A methionine at the very start of the target chain lies in the binding site examined here, on a DUF5110 domain-containing protein from a Gammaproteobacteria bacterium. The binder is a 91-residue minibinder. All structures and binding outcomes described here are computed, and none comes from an experiment.

Target sequence: MLVAPVLDPSGNQTVYLPPGSWIDFFSGKRRQGGVTFTAHYAVDETPVFVREGAVIPEQAPSEYSNAKPLDPLIVNVYGAGEGSFDLYEDDGVSLAYAQGASAHTPIRHARSGDGLEQLLIGPTQGAFQGQLEERSYELRIHTTDRPSSISVDGRPLSPWTWDADQTTAVATLPRRSIRNRIGVEWR

Starting binder sequence: RKFRVKVRGFTFEFDDDGDNQRVEASDDDYDVVAFARPRRDSSGRKYYRFLVIFLPKDSDDPDDARVTLFSLPPDPPDDVVVRSISGSAFQ

Modelled complex:
């Protein structure tokens, strides 16, 4: 994820985007990298870009007394290509993480040469007190064109929705043990 | 009214009746920027979605940034601790 440094007081900001395709995180608009550009940013704005193909998990709103955080886990995929995210978790309240009480979940996105997109979630490694043993996932594919199909572990997934205004596919994945890998494909 | 959100040992103060918000923090290892963006739930109640970006001071590579993305329900308490959900968005 790219963030421009301290803003010029005038609000005009010069941004260098390295080579590759980038997505403005807040607007969803695509930009090609390998360029330097100048744009105006209001005082409450900041240039924030993700590489196309990036994967970013998200914690959904939950009641403050809810004992099941990260269920479902939102998984955002930004465009096509490749990306990864190593999700870190601990209990959030103790120092047990200093003794190894934590977990890691690898999440990987790749596109094959024929245009098939693949997302691999897990398996989760490590343990901590209060860890979920099973989880559901909400996949959010931020793209330009509606996928023709989505499958999970080789089986067609239905139903899923397409938000044409946001150009985003939304799918609830089957509930699984955190110790099992989930494979998702779309095209 | 103001409320505080703690993420990975960093504390950020936000307004619960604000609009778009940006708050910065740092320690010896990271420069950190937090964004709050207002949303409405299905019953019209206001909540915030947060993006928190941890920029390691020893790298200029955007692929080394770590991120935490989350939402809080409406009417947050004065102090909120967010569970440690983070990682690199690239590799």
């Amino acid at each position: 994820m790219l963030v421009a440094p301290v803003l010029d007081p005038s609000g005009n900001q010069t941004v260098y985007l390295p080579p590759g395709s980038w997505i403005d995180f807040f607007s969803g608009k695509r930009r090609q990298g390998g360029v330097t550009f100048t744009a105006h940013y209001a005082v409450d704005e900041t240039p924030v870009f993700v590489r196309e193909g990036a994967v970013i998990p998200e914690q959904a709103p939950s009641e403050y007394s809810n004992a099941k955080p990260l269920d479902p886990l939102i998984v955002n995929v930004y465009g096509a290509g490749e990306g990864s995210f190593d999700l870190y978790e601990d209990d959030g309240v103790s120092l047990a993480y200093a003794q190894g009480a934590s977990a890691h979940t690898p999440i990987r996105h790749a596109r094959s040469g024929d245009g098939l997109e693949q997302l691999l979630i897990g398996p989760t490694q490590g343990a901590f007190q209060g860890q979920l043993e099973e989880r559901s996932y909400e996949l959010r594919i931020h793209t330009t064109d509606r996928p023709s199909s989505i499958s999970v572990d080789g089986r067609p997934l239905s139903p899923w929705t397409w938000d044409a205004d946001q150009t985003t596919a939304v799918a609830t994945l089957p509930r699984r043990s955190i110790r099992n890998r989930i494979g998702v494909e779309w095209r | 009214r103001k409320f505080r959100v703690k993420v990975r040992g960093f504390t950020f103060e936000f307004d619960d009746d604000g609009d778009n918000q940006r708050v910065e923090a740092s320690d010896d290892d990271y420069d950190v920027v937090a964004f709050a963006r207002p949303r409405r739930d299905s019953s019209g109640r206001k909540y915030y979605r947060f993006l928190v970006i941890f920029l390691p001071k020893d790298s200029d590579d955007p692929d080394d940034a770590r991120v935490t993305l989350f939402s809080l329900p409406p009417d947050p308490p004065d102090d909120v601790v967010v569970r440690s959900i983070s990682g690199s968005a690239f590799q």

In the starting model, the binder's Leu51, Ile53 and Val67 gather around the target's Met1, and binder Phe35 rests on target Phe26, Thr46 and Val48. The strand carrying binder Leu69 and Ser71 pairs with the backbone of target Gln59. Binder Arg49 and Asp63 form salt bridges with target Glu58 and Arg51, respectively. Each round places several mutations in the best binder so far, called the parent sequence, so explanations involving any single mutation are inferences.

Round 1 introduces S71Y, L72Y and S84R, and the modelled interface deteriorates sharply. Binder Arg84 gains a salt bridge with target Asp90, while binder Tyr72 finds no steady partner. Binder Tyr71 reaches target Glu58 but gives up the serine's backbone hydrogen bond with Gln59. The larger ring may disturb strand pairing by more than the new contacts repay.

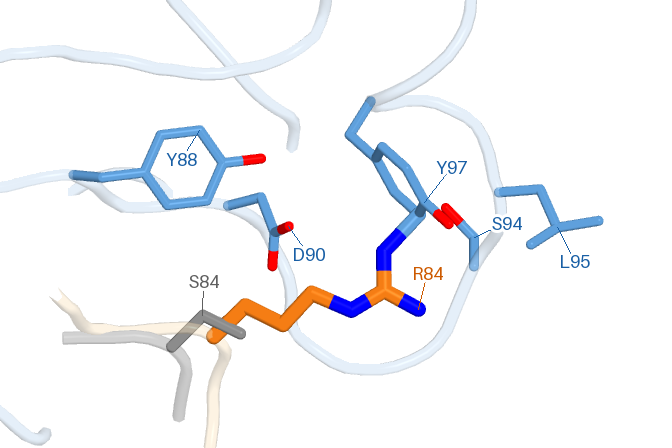
S84R is shown with the old side chain in gray, the new one in orange and target residues, including Asp90 and Tyr97, in blue. These views use one predicted model apiece and draw its polar contacts as dashes; the text follows the consensus of the predictions, so the two can differ.

Round 2 combines A65D, S86V and F90Y, which together are predicted to boost binding. Binder Tyr90 keeps its backbone bond with target Ser84 and adds packing and hydrogen bonds, the latter to Asp86 and Arg108, as suits a ring bearing a hydroxyl. Binder Val86 adds packing against target Tyr88, whereas binder Asp65 only grazes the surface. All three mutations enter the parent sequence.

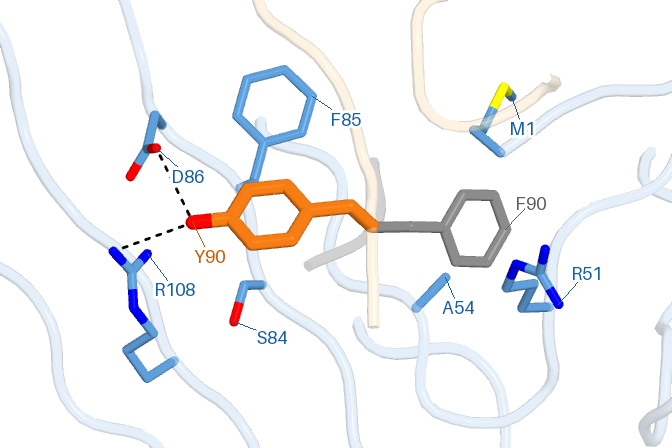
F90Y is shown near target Ser84, Asp86 and Arg108.

In round 3, R37Y, P73I and S84W are computed to be strongly unfavorable. Binder Tyr37 lies on target Phe26 as the arginine does, and binder Trp84 finds target Lys68, Glu89 and Asp90. However, binder Ile73 lacks the proline's contacts with target Pro61 and Tyr64, and binder Pro77 also leaves Tyr64. A loosened loop is a plausible cause.

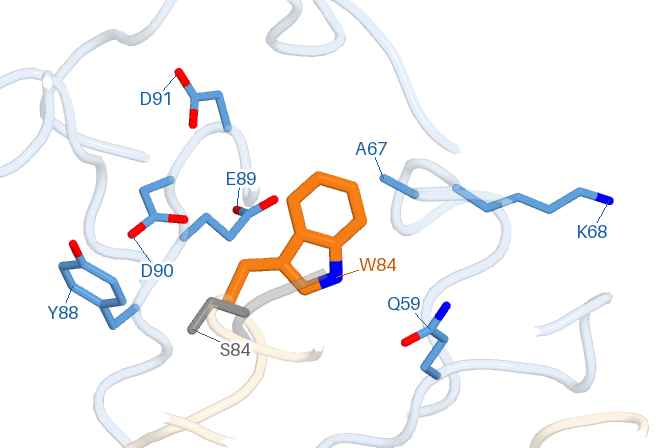
S84W is shown near target Lys68, Glu89 and Asp90.

With L69Q, G87L and Y90T, round 4 is predicted to diminish binding greatly. Binder Gln69 hydrogen-bonds to target Tyr78 but loses Phe25, placing a polar amide beside the nonpolar Ile56. Binder Thr90 surrenders the tyrosine's packing and hydrogen bonds, and binder Leu87 adds almost nothing. Either loss could account for the result.

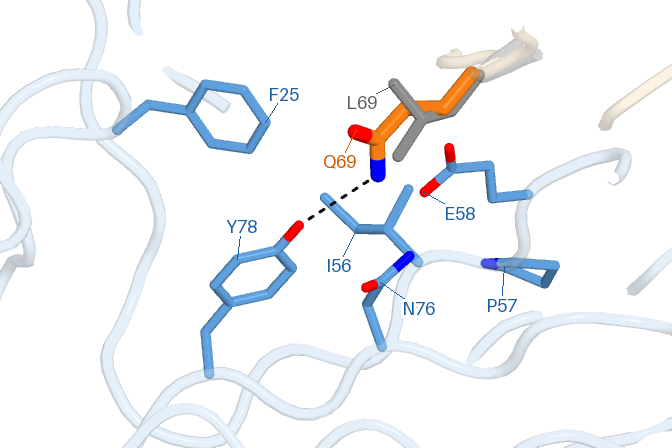
L69Q is shown among target Phe25, Ile56, Glu58 and Tyr78.

Round 5 tries R22K, R37D and P73S, and the modelled interface deteriorates. Binder Lys22 preserves the hydrogen bond to target Thr46. Binder Asp37, short and charged, scarcely reaches target Phe26. Binder Ser73 bonds to target Ser62 and retains Tyr64 but no longer packs on Pro61, so the added hydrogen bonds seem not to offset the lost packing.

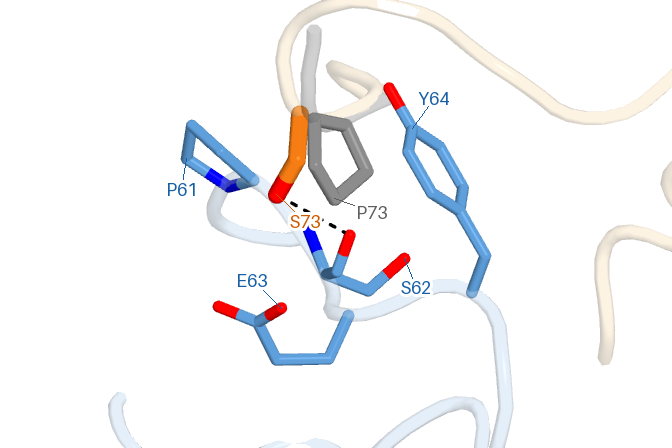
P73S is shown beside target Pro61, Ser62 and Tyr64.

The mutations of round 6, R37W, D63W and V80M, are computed to be highly unfavorable. Binder Trp37 spreads over target Phe25 and Phe26, and binder Met80 stays on target Tyr64. Binder Trp63 cannot make the salt bridge to target Arg51, and the adjacent binder Pro62 loses its backbone bond with target Met1. That loop's release may outweigh the extra aromatic contact.

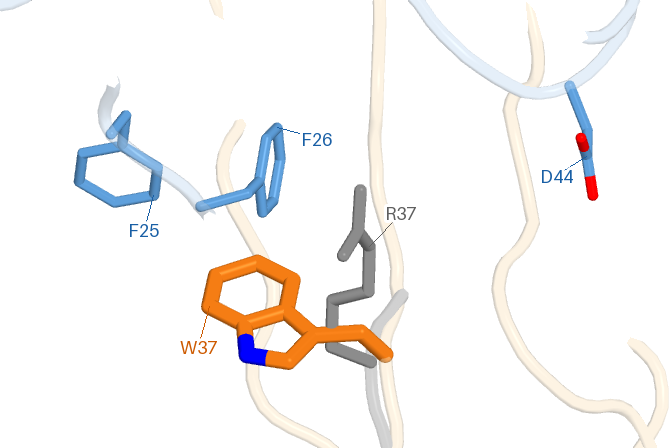
R37W is shown with target Phe25, Phe26 and Asp44.

Round 7 brings R49T, D63Q and A89F, which are predicted to diminish binding. Binder Phe89 extends the alanine's contact with target Phe85 to Met1 and Ile56, a sensible match for a hydrophobic patch. But neutral residues at binder positions 49 and 63 abolish the salt bridges to target Glu58 and Arg51, which probably costs more.

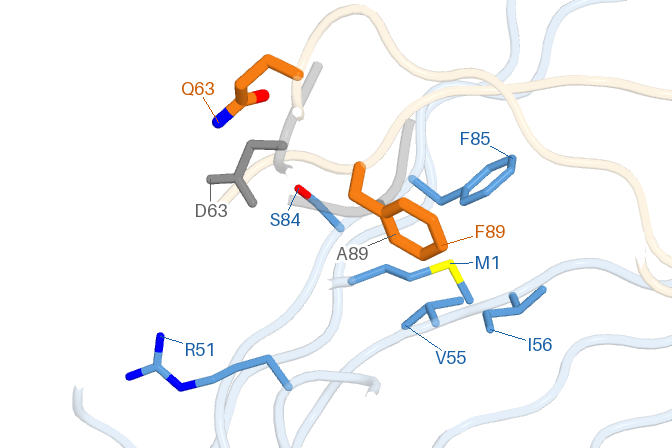
A89F and D63Q are shown with target Met1, Arg51, Ile56 and Phe85.

Under N20R, L51M and P77K in round 8, the modelled interface deteriorates markedly. Binder Arg20 gains a salt bridge with target Asp44, and binder Met51 reaches beyond target Phe25 to Phe26 and Val48. Meanwhile, binder Lys77 and Val80 both come away from target Tyr64. The proline may help by holding this loop against the ring.

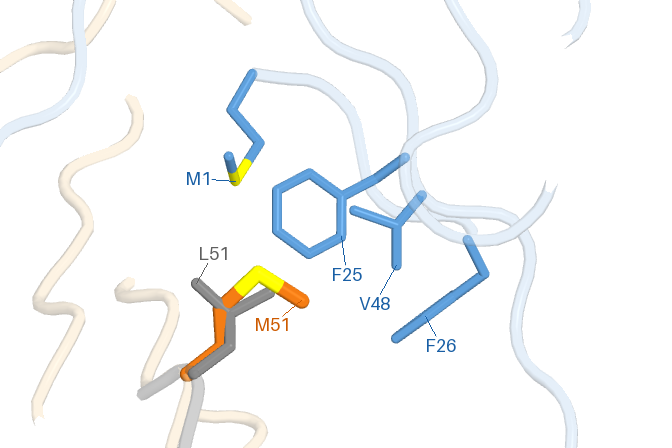
L51M is shown among target Met1, Phe25, Phe26 and Val48.

For round 9 the mutations are F35L, L51Y and D75E, and the set is computed to be unfavorable. The smaller binder Leu35 keeps target Phe26 and Thr46 but loses Val48, while binder Tyr51 adds Phe26. Binder Glu75 remains as peripheral as the aspartate. Moving the aromatic ring between these positions may fit the hydrophobic surface less well.

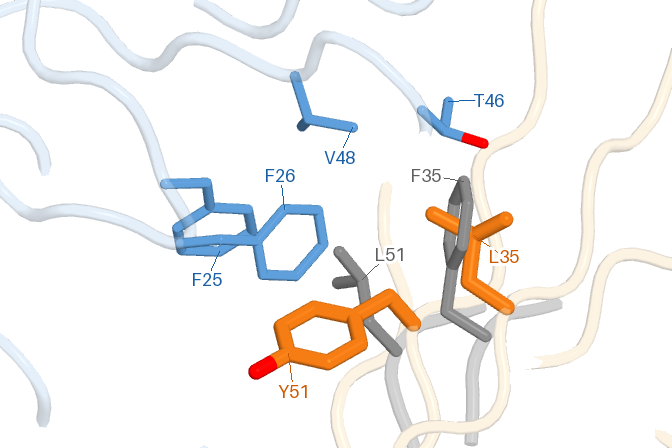
F35L and L51Y are shown against target Phe25, Phe26, Thr46 and Val48.

Round 10 applies R49I, R83Y and S88N, with a large predicted drop in binding. Binder Ile49 has neither the charge nor the reach to engage target Glu58. Binder Tyr83 keeps target Pro69 and adds Asp91, and binder Asn88 makes little contact. Binder Tyr90 also loses its backbone bond and packing with target Ser84, so the damage may be shared between two regions.

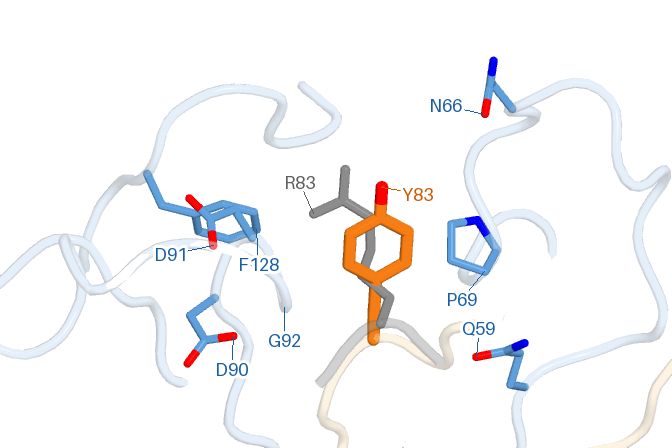
R83Y is shown near target Pro69 and Asp91.

F70Y, S71L and S84F make up round 11 and are computed to be very unfavorable. The model cannot place this binder with confidence, so its contacts cannot explain the result. In the parent sequence, Phe70 and Ser71 both meet target Gln59. Bulk at position 71 may again disturb the strand, though this remains conjecture.

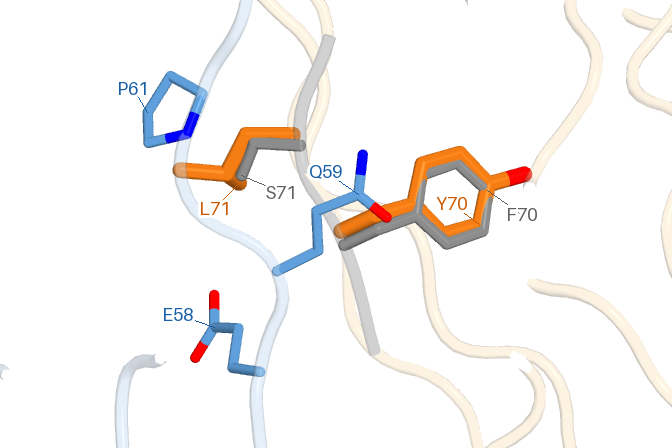
S71L and F70Y are shown with target Glu58, Gln59 and Pro61.

Round 12 tests P62M, V82T and I85D, and the modelled interface deteriorates. Binder Met62 keeps target Trp22 and finds Pro18, but loses Leu2 and the backbone bond with Met1. The neighboring salt bridge to target Arg51 goes too. Binder Asp85 forfeits packing on target Leu70 and Leu87, which are poor company for a carboxylate, and binder Thr82 changes little.

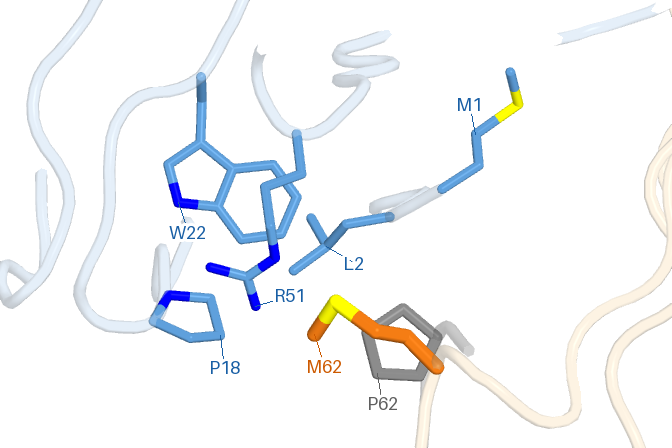
P62M is shown with target Met1, Leu2, Pro18 and Trp22.

In round 13, R8D, R49K and L72Y are predicted to diminish binding substantially. Binder Arg8 packs on target Tyr88 and pairs with Asp90 in the parent sequence, and the aspartate does neither. Binder Lys49 keeps the salt bridge to target Glu58, but loses packing there and sits near the like charge of Arg140. Binder Tyr72 stays on target Tyr64, leaving the two arginine replacements as the likelier causes.

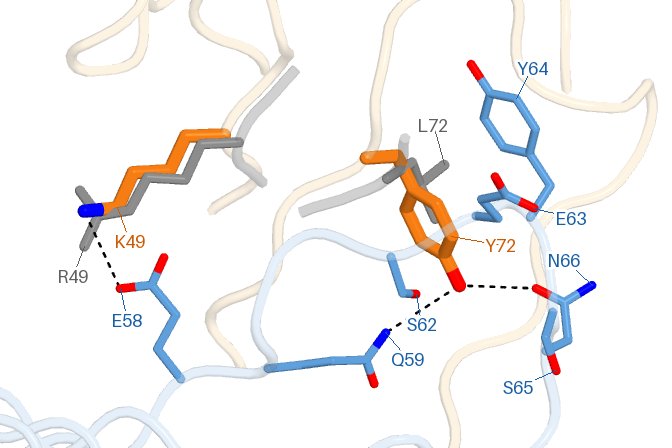
R49K and L72Y are shown with target Glu58 and Tyr64.

Round 14 introduces I85P, A89P and Q91N, and the modelled interface improves. Binder Pro85 keeps target Leu70 and Leu87 and adds Phe85. Binder Pro89 moves from target Phe85 onto Ala54 and Ile56, with backbone bonds to Val55 and Ser84. Binder Asn91 trades target Arg51 and Glu52 for a backbone bond with Ser84. Although binder Val86 leaves target Tyr88, the prolines may stiffen the tail in a better-fitting shape. This set is carried into the parent sequence.

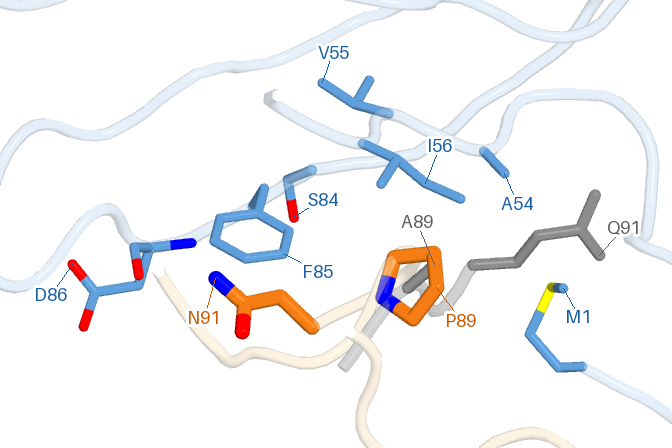
A89P and Q91N are shown with target Ala54, Val55, Ile56 and Ser84.

Round 15, with F70W, P77T and P85E, is computed to be strongly unfavorable. Binder Trp70 packs against target Gln59, but binder Thr77 leaves target Tyr64. Binder Glu85 abandons target Leu70, Phe85 and Leu87 for Tyr88, and the binder shifts on the target. As with aspartate, a charge at position 85 appears ill suited to that nonpolar patch.

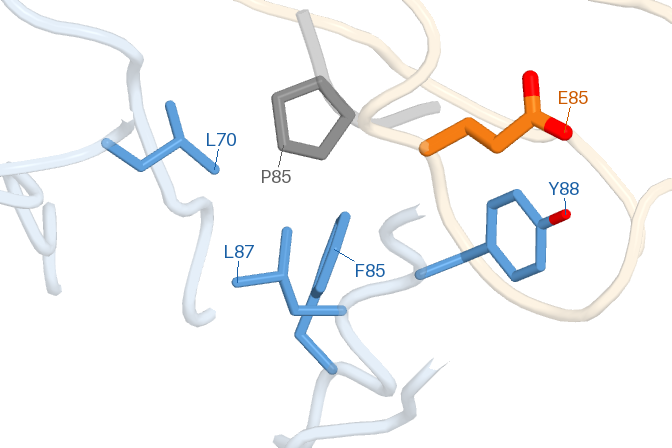
P85E is shown with target Leu70, Phe85, Leu87 and Tyr88.

A steep decline in predicted binding follows F35Q, D63Y and P76M in round 16. Binder Gln35 hydrogen-bonds to target Asp44 and Thr46 but loses Val48. Binder Tyr63 exchanges the salt bridge with target Arg51 for contact with Met1, and binder Met76 leaves target Tyr64. The binding position also moves, which makes the cause hard to assign.

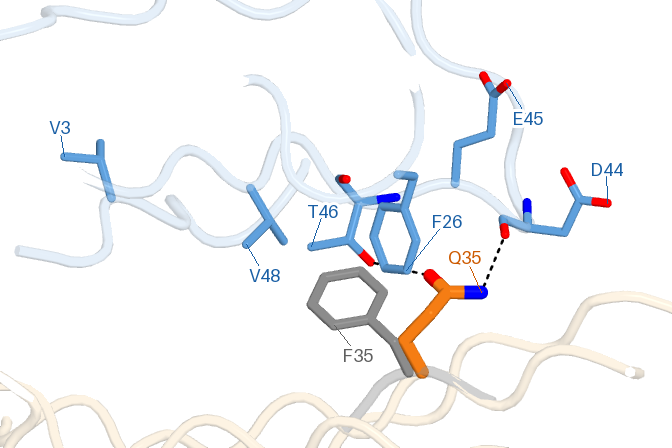
F35Q is shown with target Phe26, Asp44, Thr46 and Val48.

Round 17 combines L69Q, F70V and L72F, and the modelled interface deteriorates greatly. Binder Val70 and Phe72 gain packing on target Gln59 and Tyr64, respectively. Binder Gln69 retains its backbone pairing and bonds to target Glu58, but loses both Phe25 and Ile56. Together with round 4, this suggests that the position needs a hydrophobic side chain.

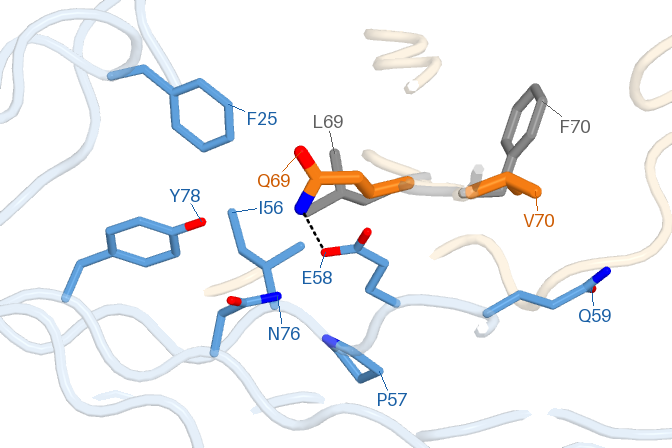
L69Q and F70V are shown with target Phe25, Ile56, Glu58 and Gln59.

In round 18, R49E, P62T and D63V are predicted to diminish binding sharply. Binder Glu49 turns the attraction to target Glu58 into a likely repulsion. Binder Thr62 loses the backbone bond with target Met1 and the packing on Leu2 and Trp22, while binder Val63 cannot pair with target Arg51. The binder settles differently, consistent with the loss of several anchors.

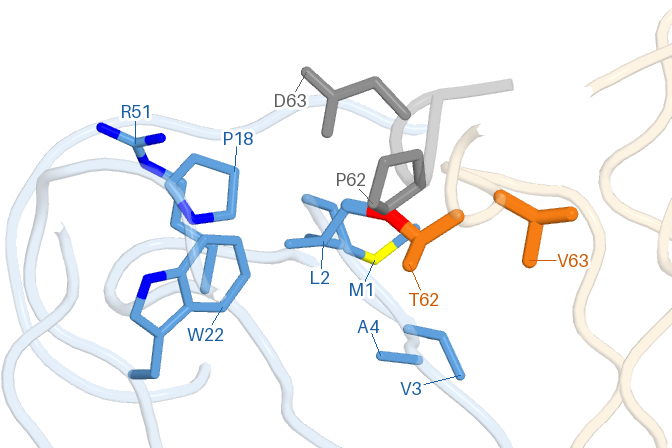
P62T and D63V are shown with target Met1, Leu2, Trp22 and Arg51.

The best design overall is the one from round 14, carrying A65D, I85P, S86V, A89P, F90Y and Q91N. It is predicted to bind better than the starting binder, and its interface is modelled with confidence. Its Tyr90 now packs on target Arg51 and Ala54 while remaining bonded to Ser84.

Final binder sequence: RKFRVKVRGFTFEFDDDGDNQRVEASDDDYDVVAFARPRRDSSGRKYYRFLVIFLPKDSDDPDDDRVTLFSLPPDPPDDVVVRSPVGSPYN

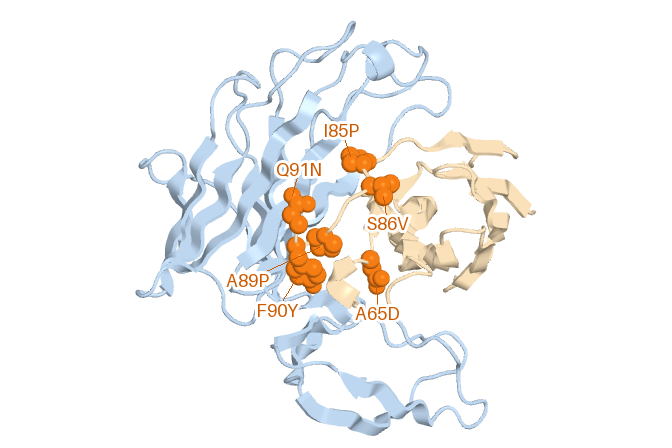
The final complex is shown with the target in pale blue, the binder in pale orange and the side chains that differ from the start as orange spheres.

For this target, the predictions favor a hydrophobic center on the binder: Phe35 over target Phe26 and Val48, Leu51, Ile53 and Val67 around target Met1, and Leu69 against target Phe25 and Ile56. They favor a small residue at binder position 71, preserving the pairing with target Gln59, and the salt bridges from binder Arg49 to target Glu58 and binder Asp63 to target Arg51. Prolines suit the binder's loops, at position 62 by target Met1 and Trp22, and at 73, 76 and 77 by target Tyr64. Both predicted gains involve the binder's tail, where Pro85 and Pro89 cover nonpolar patches and Tyr90 and Asn91 bond to target Ser84.

With the caution that no mutation is tested alone, the predictions argue against polar replacements at binder positions 35 and 69, acids at 85, bulk at 71, and removal of the loop prolines or either salt bridge. New contacts elsewhere do not rescue the computed binding when these features are lost.